Scientist: The target is a DksA C4-type domain-containing protein from the Bacillus cereus group: MEDIIAINHRLLMLETAVQQMANEKEIMKGRINYLSETVDVLMRNVNDLEQKVSSKVDIGDVPATNEQICKHEWTNIRIPGDDGIYVACPKCQSVDVEETRRLSRELRAQKEEEQNG

The starting antibody Fv, its heavy (HC) and light (LC) chains each numbered sequentially: VH: QVQLVQSGAEVKKPGSSVKVSCKASGGAILLFNLSWVRQAPGQGLEWMGWIIPLLERTNYAQKFQGRVIITADESSNTAYMELNSLKSEDTAVYYCAKGRQRIDSNYGEIDYSALDIWGQGTMVTVSS VL: DIVLTQTPLSLPVSLGDQASISCRSSQSLLDSNGNTYLHWYLQKPGQSPKLLIYKVSNRASGVPDRFSGSGSGTDFTLKISRVEAEDLGVYFCSQLDSSLRTTFGAGTKLELK

The predicted pose of the binder on its target:
């Protein structure tokens, strides 16, 4: 009889503790969701600021450290008009000199062939 | 810090030619959009043309087409403007100027038309 | 060919005055990508021109915030909120046309009364 009463008391205490942990778990889930949303917003803001900083330096005039740490996205970037293209990274303003020169010569040759043919 | 240093003043006779140099430091001229702009005494600014050495491209104002030759030499980091068949009306200060040349955030075009670095100017006097 | 007309050609001021300079183009300067390549320069006596404002309203590096640019289409304005002695000189507007050629306005001389 007394052993059963002590067991029932311990079961009640465990049930209360489990309920408290479940409540704390739900609070933590809410905090994780809030932090995750906050990180997403901050990452977008950082990306926007990086674009603004990159647009303030001339192409090819990038500090060596920024060029070394940039995961380059080599992209064909036009000059205004139809026949001038840079191969450059819009994230850091680095220029692929060799590929730009090769592409520029190729486009000129195509344009000359179209005019003659 | 990019700087453009031009050659000294010149006195020329009508019918002759002049070649003005523009030496860059603090940056590679290969990567520039470089313009030549002149200013007659007491007058405004007159754009003559540009060169983009990396693209092997030049563009000249229609007024100077056939008389002006703009070149760049990568090894000496120097650009040149040659003006032929000089007349007294060509008496002016000649400037080289580098375009502000950046990729827009939209990745569409190079923004190059604002001239943000200027040389000190070279006076060319054409007189008999 | 695009013509830039600056007014006034001469603008006498006292130090501390607000100054306003107009640049009007013969054609709209809004390109098909939404860009307007309208720029402002200051040339002080005996010096090379210096870039003040690029693409209508953007201040170049080191340009004080008393300089502001505005406008669209064909009408553009440079304002100086409080003129200082170092602001005296000739102001030029410029534009890039569809043939990738630059033209300048005739200039506006900012001078003391």
């Amino acid at each position: 009889m007394e052993d059963i009463i002590a067991i029932n008391h311990r079961l009640l205490m465990l049930e209360t503790a489990v309920q408290q942990m479940a409540n704390e778990k739900e609070i933590m889930k809410g905090r994780i969701n809030y932090l995750s949303e906050t990180v997403d917003v901050l990452m977008r803001n950082v990306n926007d600021l990086e674009q603004k900083v990159s647009s303030k330096v001339d192409i090819g005039d990038v500090p060596a450290t920024n060029e070394q740490i940039c995961k380059h996205e080599w992209t064909n970037i036009r000059i205004p008009g139809d026949d001038g293209i840079y191969v450059a990274c819009p994230k850091c303003q680095s220029v692929d000199v060799e590929e730009t020169r090769r592409l520029s010569r190729e486009l000129r040759a195509q344009k000359e062939e179209e005019q003659n043919g | 810090q990019v700087q453009l240093v031009q050659s000294g003043a010149e006195v020329k006779k009508p019918g002759s030619s002049v070649k003005v140099s523009c030496k860059a430091s603090g940056g590679a001229i290969l990567l520039f959009n470089l313009s030549w702009v002149r200013q007659a005494p007491g007058q405004g600014l007159e754009w003559m043309g540009w060169i983009i050495p990396l693209l092997e491209r030049t563009n000249y104002a229609q007024k100077f087409q056939g008389r002006v030759i703009i070149t760049a030499d990568e090894s000496s980091n120097t650009a040149y403007m040659e003006l032929n068949s000089l007349k007294s009306e060509d008496t002016a200060v000649y400037y080289c100027a580098k375009g502000r040349q950046r990729i827009d955030s939209n990745y569409g075009e190079i923004d190059y038309s604002a001239l943000d670095i200027w040389g000190q100017g070279t006076m060319v006097t054409v007189s008999s | 060919d695009i013509v830039l007309t600056q007014t006034p050609l001469s603008l006498p001021v006292s130090l501390g005055d607000q100054a306003s300079i107009s640049c009007r183009s013969s054609q709209s300067l809004l390109d098909s990508n939404g860009n307007t390549y309208l720029h402002w320069y200051l040339q002080k006596p005996g010096q090379s021109p210096k870039l003040l404002i690029y693409k209508v309203s953007n201040r170049a590096s080191g340009v004080p915030d008393r300089f502001s640019g505005s406008g669209s289409g064909t009408d553009f304005t440079l304002k100086i909120s409080r003129v200082e002695a170092e602001d005296l000189g000739v102001y030029f507007c410029s534009q890039l046309d569809s043939s990738l050629r630059t033209t300048f306005g005739a200039g506006t001389k900012l001078e003391l009364k």

Colleague: All structures and binding effects here come from computation, not measurement.

Scientist: First come HC L54Q and E56D. The leucine nestles against target Y86, V97, T100 and R101; the glutamate pairs with target R105 and hydrogen-bonds to R108. Stronger, weaker or no change?

Colleague: Weaker, by prediction, with no reliable pose. Glutamine may suit that greasy patch poorly, and aspartate may fall short of the arginines.

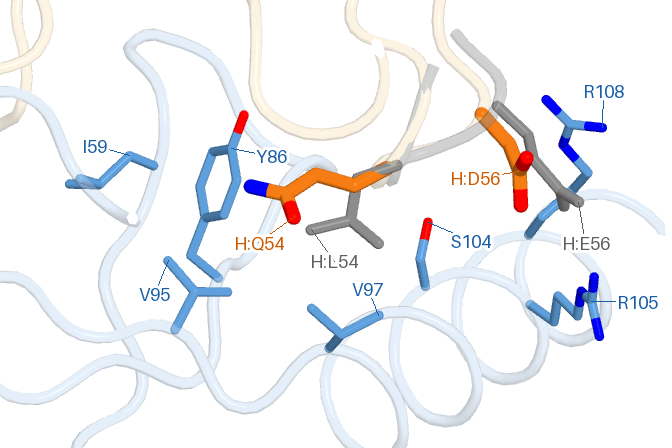
HC L54Q and E56D overlaid on the earlier pose near target Y86, V97 and R105, with old side chains gray, new ones orange and target residues blue. Here and below, any dashes link polar atoms that lie close in one sampled model; the discussion ignores those that don't recur across predictions.

Scientist: HC R102N and D116R change an arginine that salt-bridges target D58 and an aspartate near that same negative charge. Keep or toss?

Colleague: Either; predicted binding holds level, so the start remains our reference. HC N102 hydrogen-bonds to the backbone of target S54 and V57, while HC R116 pairs with target D58 and D61. Relocating the salt bridge may be an even trade.

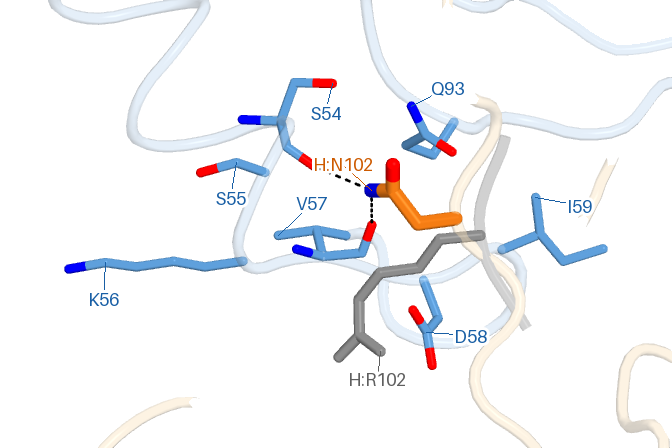
HC R102N near target S54, V57 and D58.

Scientist: HC L54W revisits that buried leucine, and LC L100F replaces one resting on target P80. What's the impact?

Colleague: Negative, most likely. The modelled pose is uncertain, though larger rings could crowd either site.

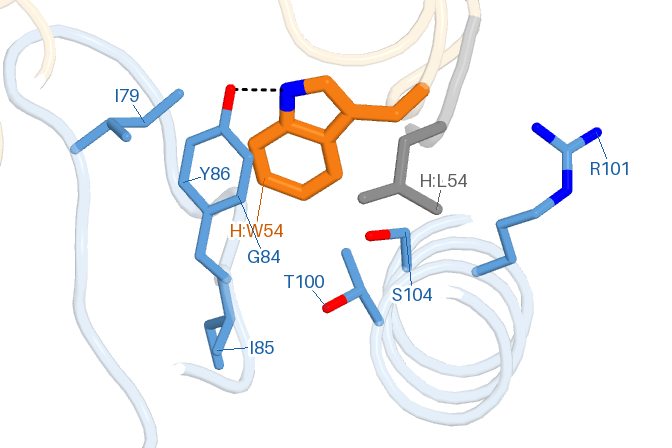
HC L54W near target Y86, T100 and R101.

Scientist: Next, HC L54R with Y107H, whose tyrosine lies against target P90. An improvement?

Colleague: No, a large predicted step backward, without a trustworthy pose. Arginine would bring positive charge beside target R101. Every replacement of HC L54 so far fares badly, suggesting leucine fits, although each has a companion swap.

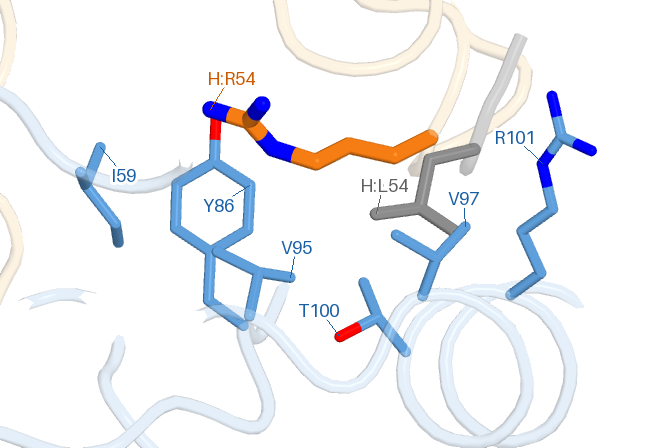
HC L54R near target Y86, V97 and R101.

Scientist: Take HC Q101V and I110Y. The glutamine hydrogen-bonds to target D58, I59 and Y86; the isoleucine sits among target I59, I77 and Y86. Would you expect a looser hold?

Colleague: Yes, it's predicted to loosen, and the placement is unclear. Valine lacks side-chain hydrogen bonding, and tyrosine may overfill the isoleucine's space.

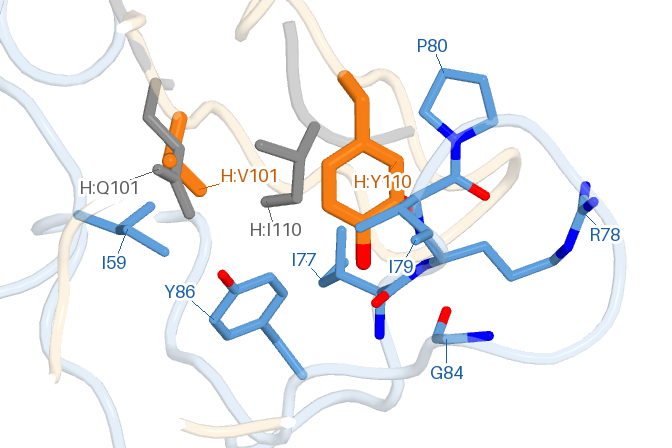
HC Q101V and I110Y overlaid on the earlier pose near target I59, I77 and Y86.

Scientist: In HC G99S and E109D, the glycine grazes target D58 and the glutamate leans on target P80. Stronger, weaker or unchanged?

Colleague: Essentially unchanged in the prediction. Both new residues make only slight contact. HC L55 and I110 lose backbone hydrogen bonds, perhaps offset by HC A28 and F32 engaging target G60.

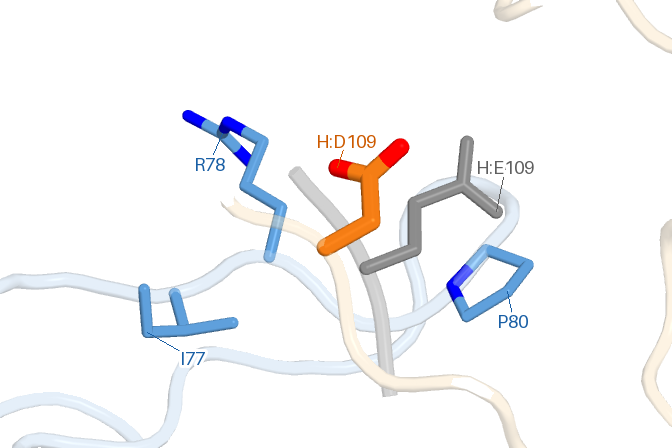
HC E109D near target I77, R78 and P80.

Scientist: Now HC I52V and I103W. The first skims target I79 and Y86; the second fits among target I59, I77, P90 and Q93. Keep or toss?

Colleague: Toss; predicted binding worsens. Valine skims only target Y86. Tryptophan keeps target I77 and P90 but loses I59 and Q93, perhaps being too broad to settle in.

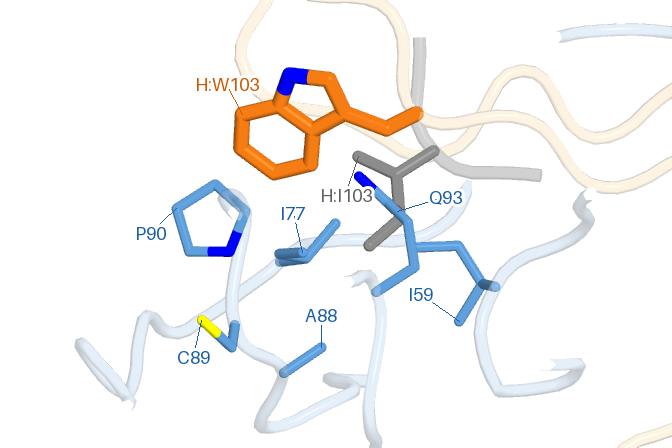
HC I103W near target I59, I77, P90 and Q93.

Scientist: HC L30W replaces a leucine brushing target V97 and R101, and HC E56W the glutamate paired with target R105. Their effect?

Colleague: Probably negative. HC W30 hardly engages, and HC W56 lies against target R101 and R105. That packing apparently cannot replace a salt bridge.

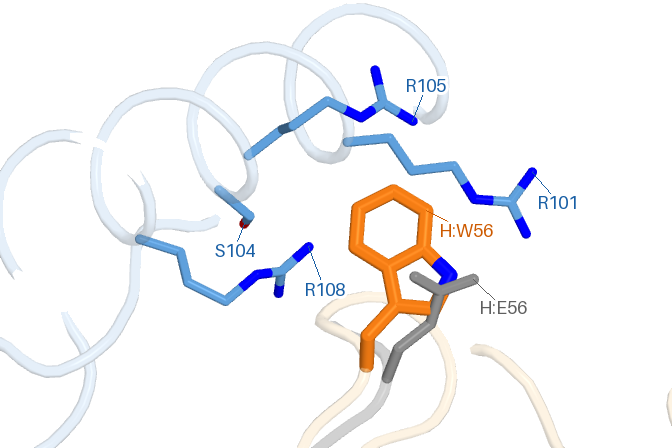
HC E56W near target R101, R105 and R108, with the old binder overlaid on the new pose.

Scientist: With HC R100N and LC S98K, the arginine just reaches target S55 and D58, and the serine has no lasting contact. Does this variant beat the reference?

Colleague: Yes, it's a predicted improvement and becomes the reference. HC N100 rests against target D58, and LC K98 grazes target P80 and G81. HC G108 gains a backbone hydrogen bond with target R78, so the loop may sit better.

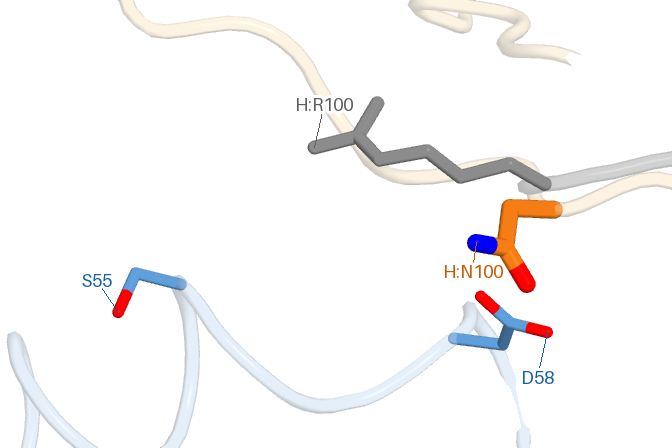
HC R100N near target S55 and D58.

Scientist: Then HC Q101K and R102K. Here the glutamine hydrogen-bonds to target I59 and Y86, and the arginine to target V57's backbone. Does the hold loosen?

Colleague: Yes, sharply, by prediction, leaving no dependable pose. HC R102 tolerated asparagine in another pairing, which tentatively points to losing HC Q101.

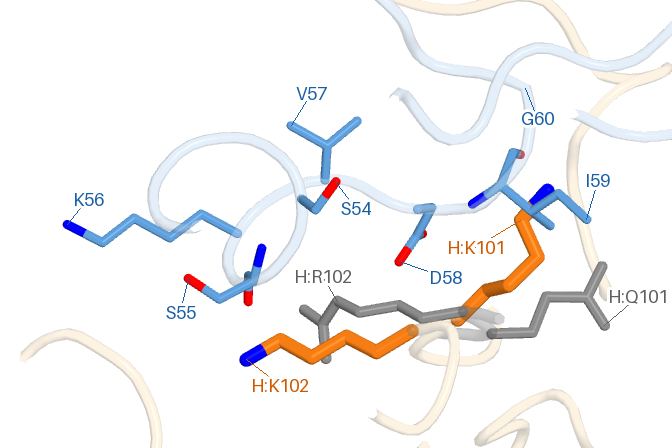
HC Q101K and R102K overlaid on the earlier pose near target V57, D58 and I59.

Scientist: HC Y107F and E109W replace a tyrosine now without steady contact and a glutamate lying along target R78. Stronger, weaker or the same?

Colleague: Much weaker in the model, with the pose unresolved. Tryptophan removes a negative charge beside target R78 and adds bulk, either of which could hurt.

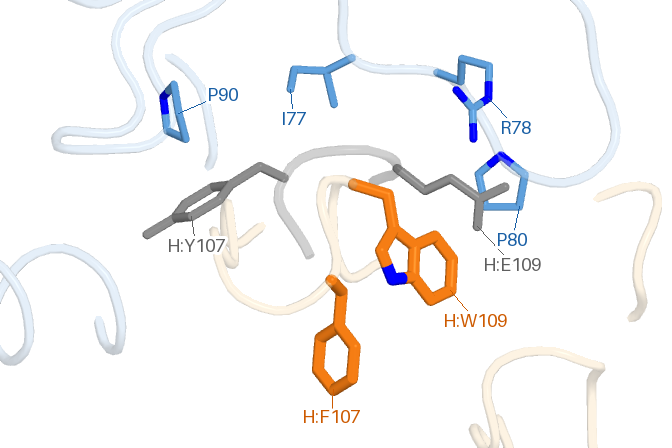
HC Y107F and E109W overlaid on the earlier pose near target R78, P80 and P90.

Scientist: Consider HC I52L and G108L. The isoleucine skims target I79 and Y86; the glycine has that backbone bond with target R78. Keep or toss?

Colleague: Keep; predicted binding improves, making this the reference. HC L52 remains peripheral, while HC L108 retains the bond and covers target I77, plausibly burying more hydrophobic surface. Other contacts rearrange too, including HC N100 leaving target D58, so credit is uncertain.

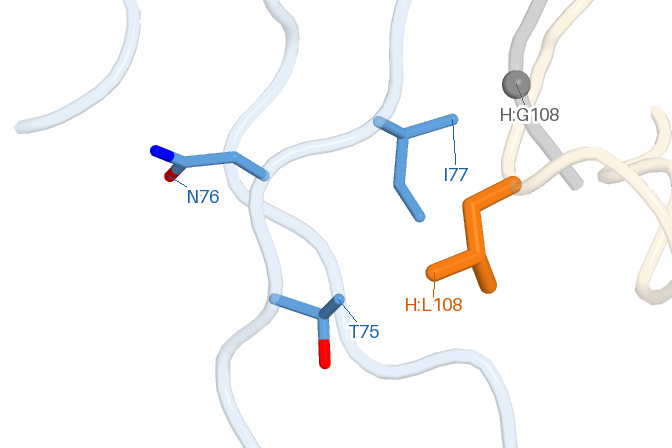
HC G108L near target T75, N76 and I77.

Scientist: What about HC G26L, at a glycine brushing target D61, with LC A60I, which has no steady contact to lose?

Colleague: Negligible impact, most likely, so neither stays. Neither new side chain engages the target, and contact changes elsewhere seem to balance.

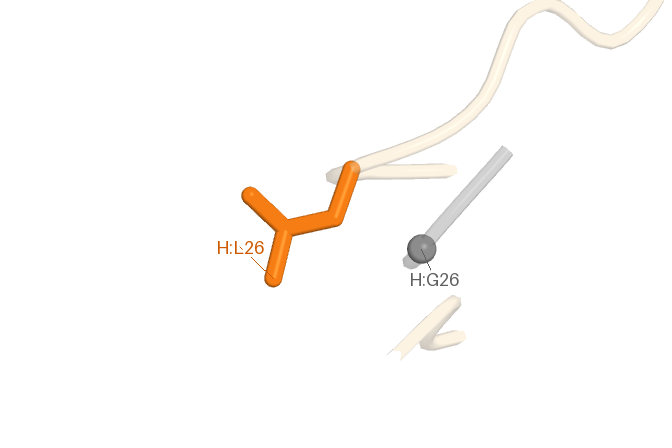
HC G26L, with no target residue close enough to draw.

Scientist: HC R57K changes an arginine that salt-bridges target D83 and bonds to its backbone; HC G99M changes a glycine making no steady contact. An improvement?

Colleague: Yes, by prediction, and it's the new reference. The pose shifts, and HC K57 pairs with both target D82 and D83, which may suit this acidic loop better. HC E74 regains a salt bridge with target R101. HC M99 stays unengaged, though it could act indirectly.

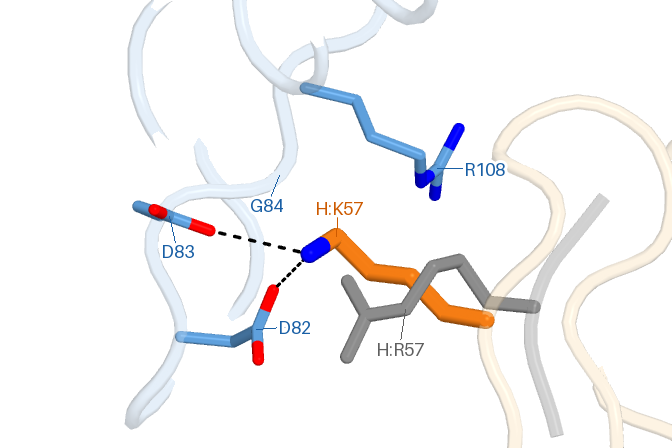
HC R57K near target D82, D83 and G84.

Scientist: Next, HC E56I and I103F. The glutamate now pairs with target R105 and R108; the isoleucine still contacts target I59, I77, P90 and Q93. Looser?

Colleague: Yes, it's expected to loosen. HC I56 forfeits the salt bridges, and HC F103 loses target I59 and the backbone hydrogen bond to target Q93. Both losses could contribute.

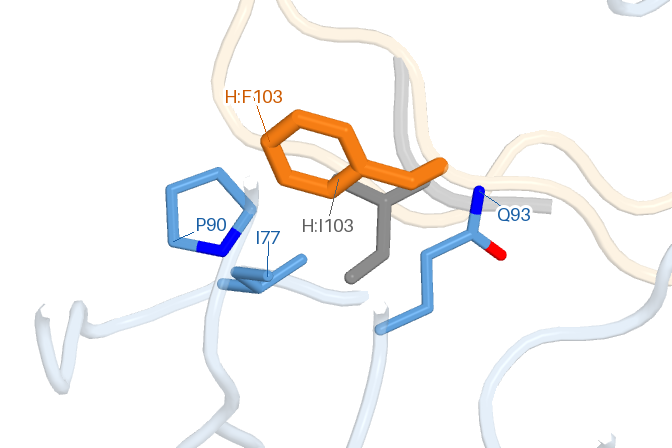
HC I103F near target I77, P90 and Q93, with the old binder overlaid on the new pose.

Scientist: HC E56D shortens that same glutamate, and HC Y112N replaces a tyrosine covering target I79 and P80. Stronger, weaker or no change?

Colleague: Predicted weaker. HC D56 only grazes target R108, and HC N112 only target P80. Aspartate keeps the charge yet loses the salt bridges, suggesting reach matters, while asparagine offers little hydrophobic surface.

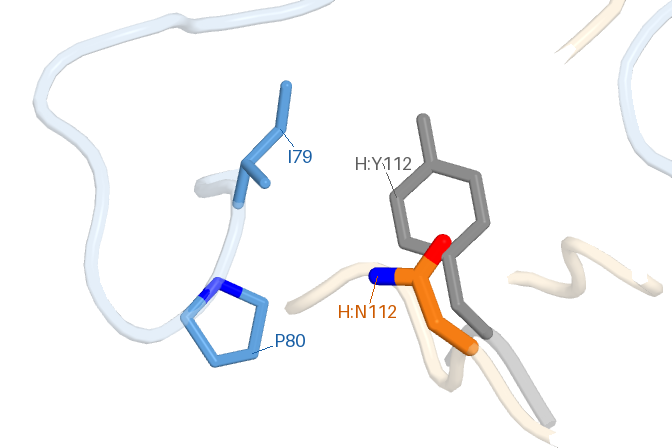
HC Y112N near target I79 and P80, with the old binder overlaid on the new pose.

Scientist: HC I103H revisits the isoleucine among target I59, I77, P90 and Q93, and HC L108Y changes the leucine against target T75 and I77. Keep or toss?

Colleague: Toss; predicted binding worsens greatly. The pose shifts, HC H103 loses target I59 and Q93, and HC Y108 loses target I77. Rings seem to fit here less well than branched aliphatic chains.

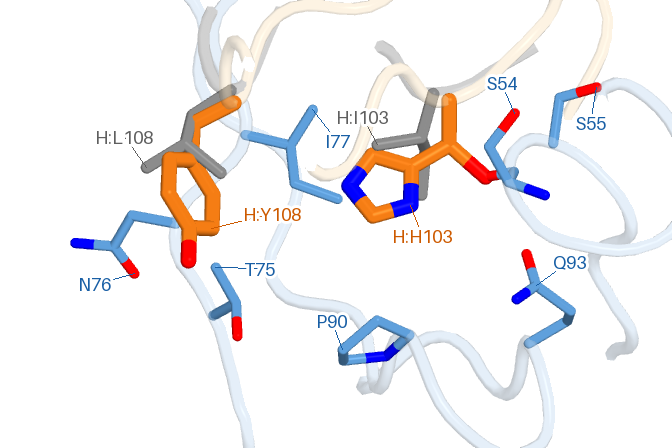
HC I103H and L108Y near target T75, I77 and P90, with the old binder overlaid on the new pose.

Scientist: Which design comes out best?

Colleague: The one carrying HC I52L, R57K, G99M, R100N and G108L with LC S98K. Its predicted binding is far better than the start's, with moderate confidence in the interface: VH: QVQLVQSGAEVKKPGSSVKVSCKASGGAILLFNLSWVRQAPGQGLEWMGWILPLLEKTNYAQKFQGRVIITADESSNTAYMELNSLKSEDTAVYYCAKMNQRIDSNYLEIDYSALDIWGQGTMVTVSS VL: DIVLTQTPLSLPVSLGDQASISCRSSQSLLDSNGNTYLHWYLQKPGQSPKLLIYKVSNRASGVPDRFSGSGSGTDFTLKISRVEAEDLGVYFCSQLDKSLRTTFGAGTKLELK

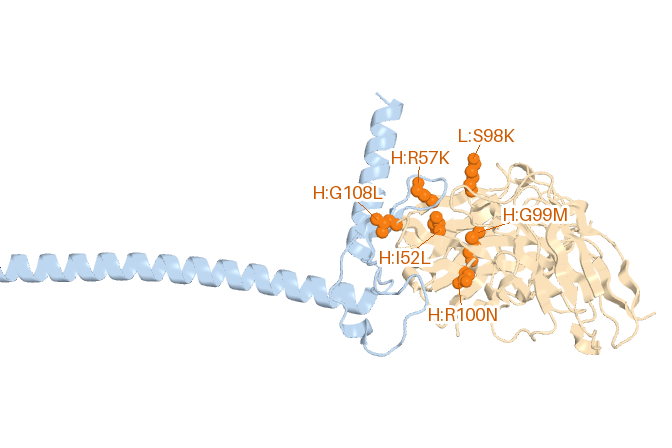
The final complex, target pale blue and binder pale orange, with changed side chains as orange spheres.

Scientist: So what does this target want?

Colleague: The predictions favor aliphatic side chains on its hydrophobic patches: HC L54 against target Y86 and V97, and HC I103, L108 and I110 around target I77. They also favor HC Y112 over target I79 and P80, HC Q101 hydrogen-bonding to target I59, and backbone pairing with target R78.

Around these, they favor matched charges with enough reach: HC E56 for target R105 and R108, HC E74 for target R101, and HC K57 for target D82 and D83.

Swaps come in pairs, so single-position lessons are inferences. Still, the predictions argue against rings at HC 103, 108 or 110, tryptophan at HC 109, polar or bulky replacements for HC L54, replacing HC Q101, and shortening or neutralizing HC E56.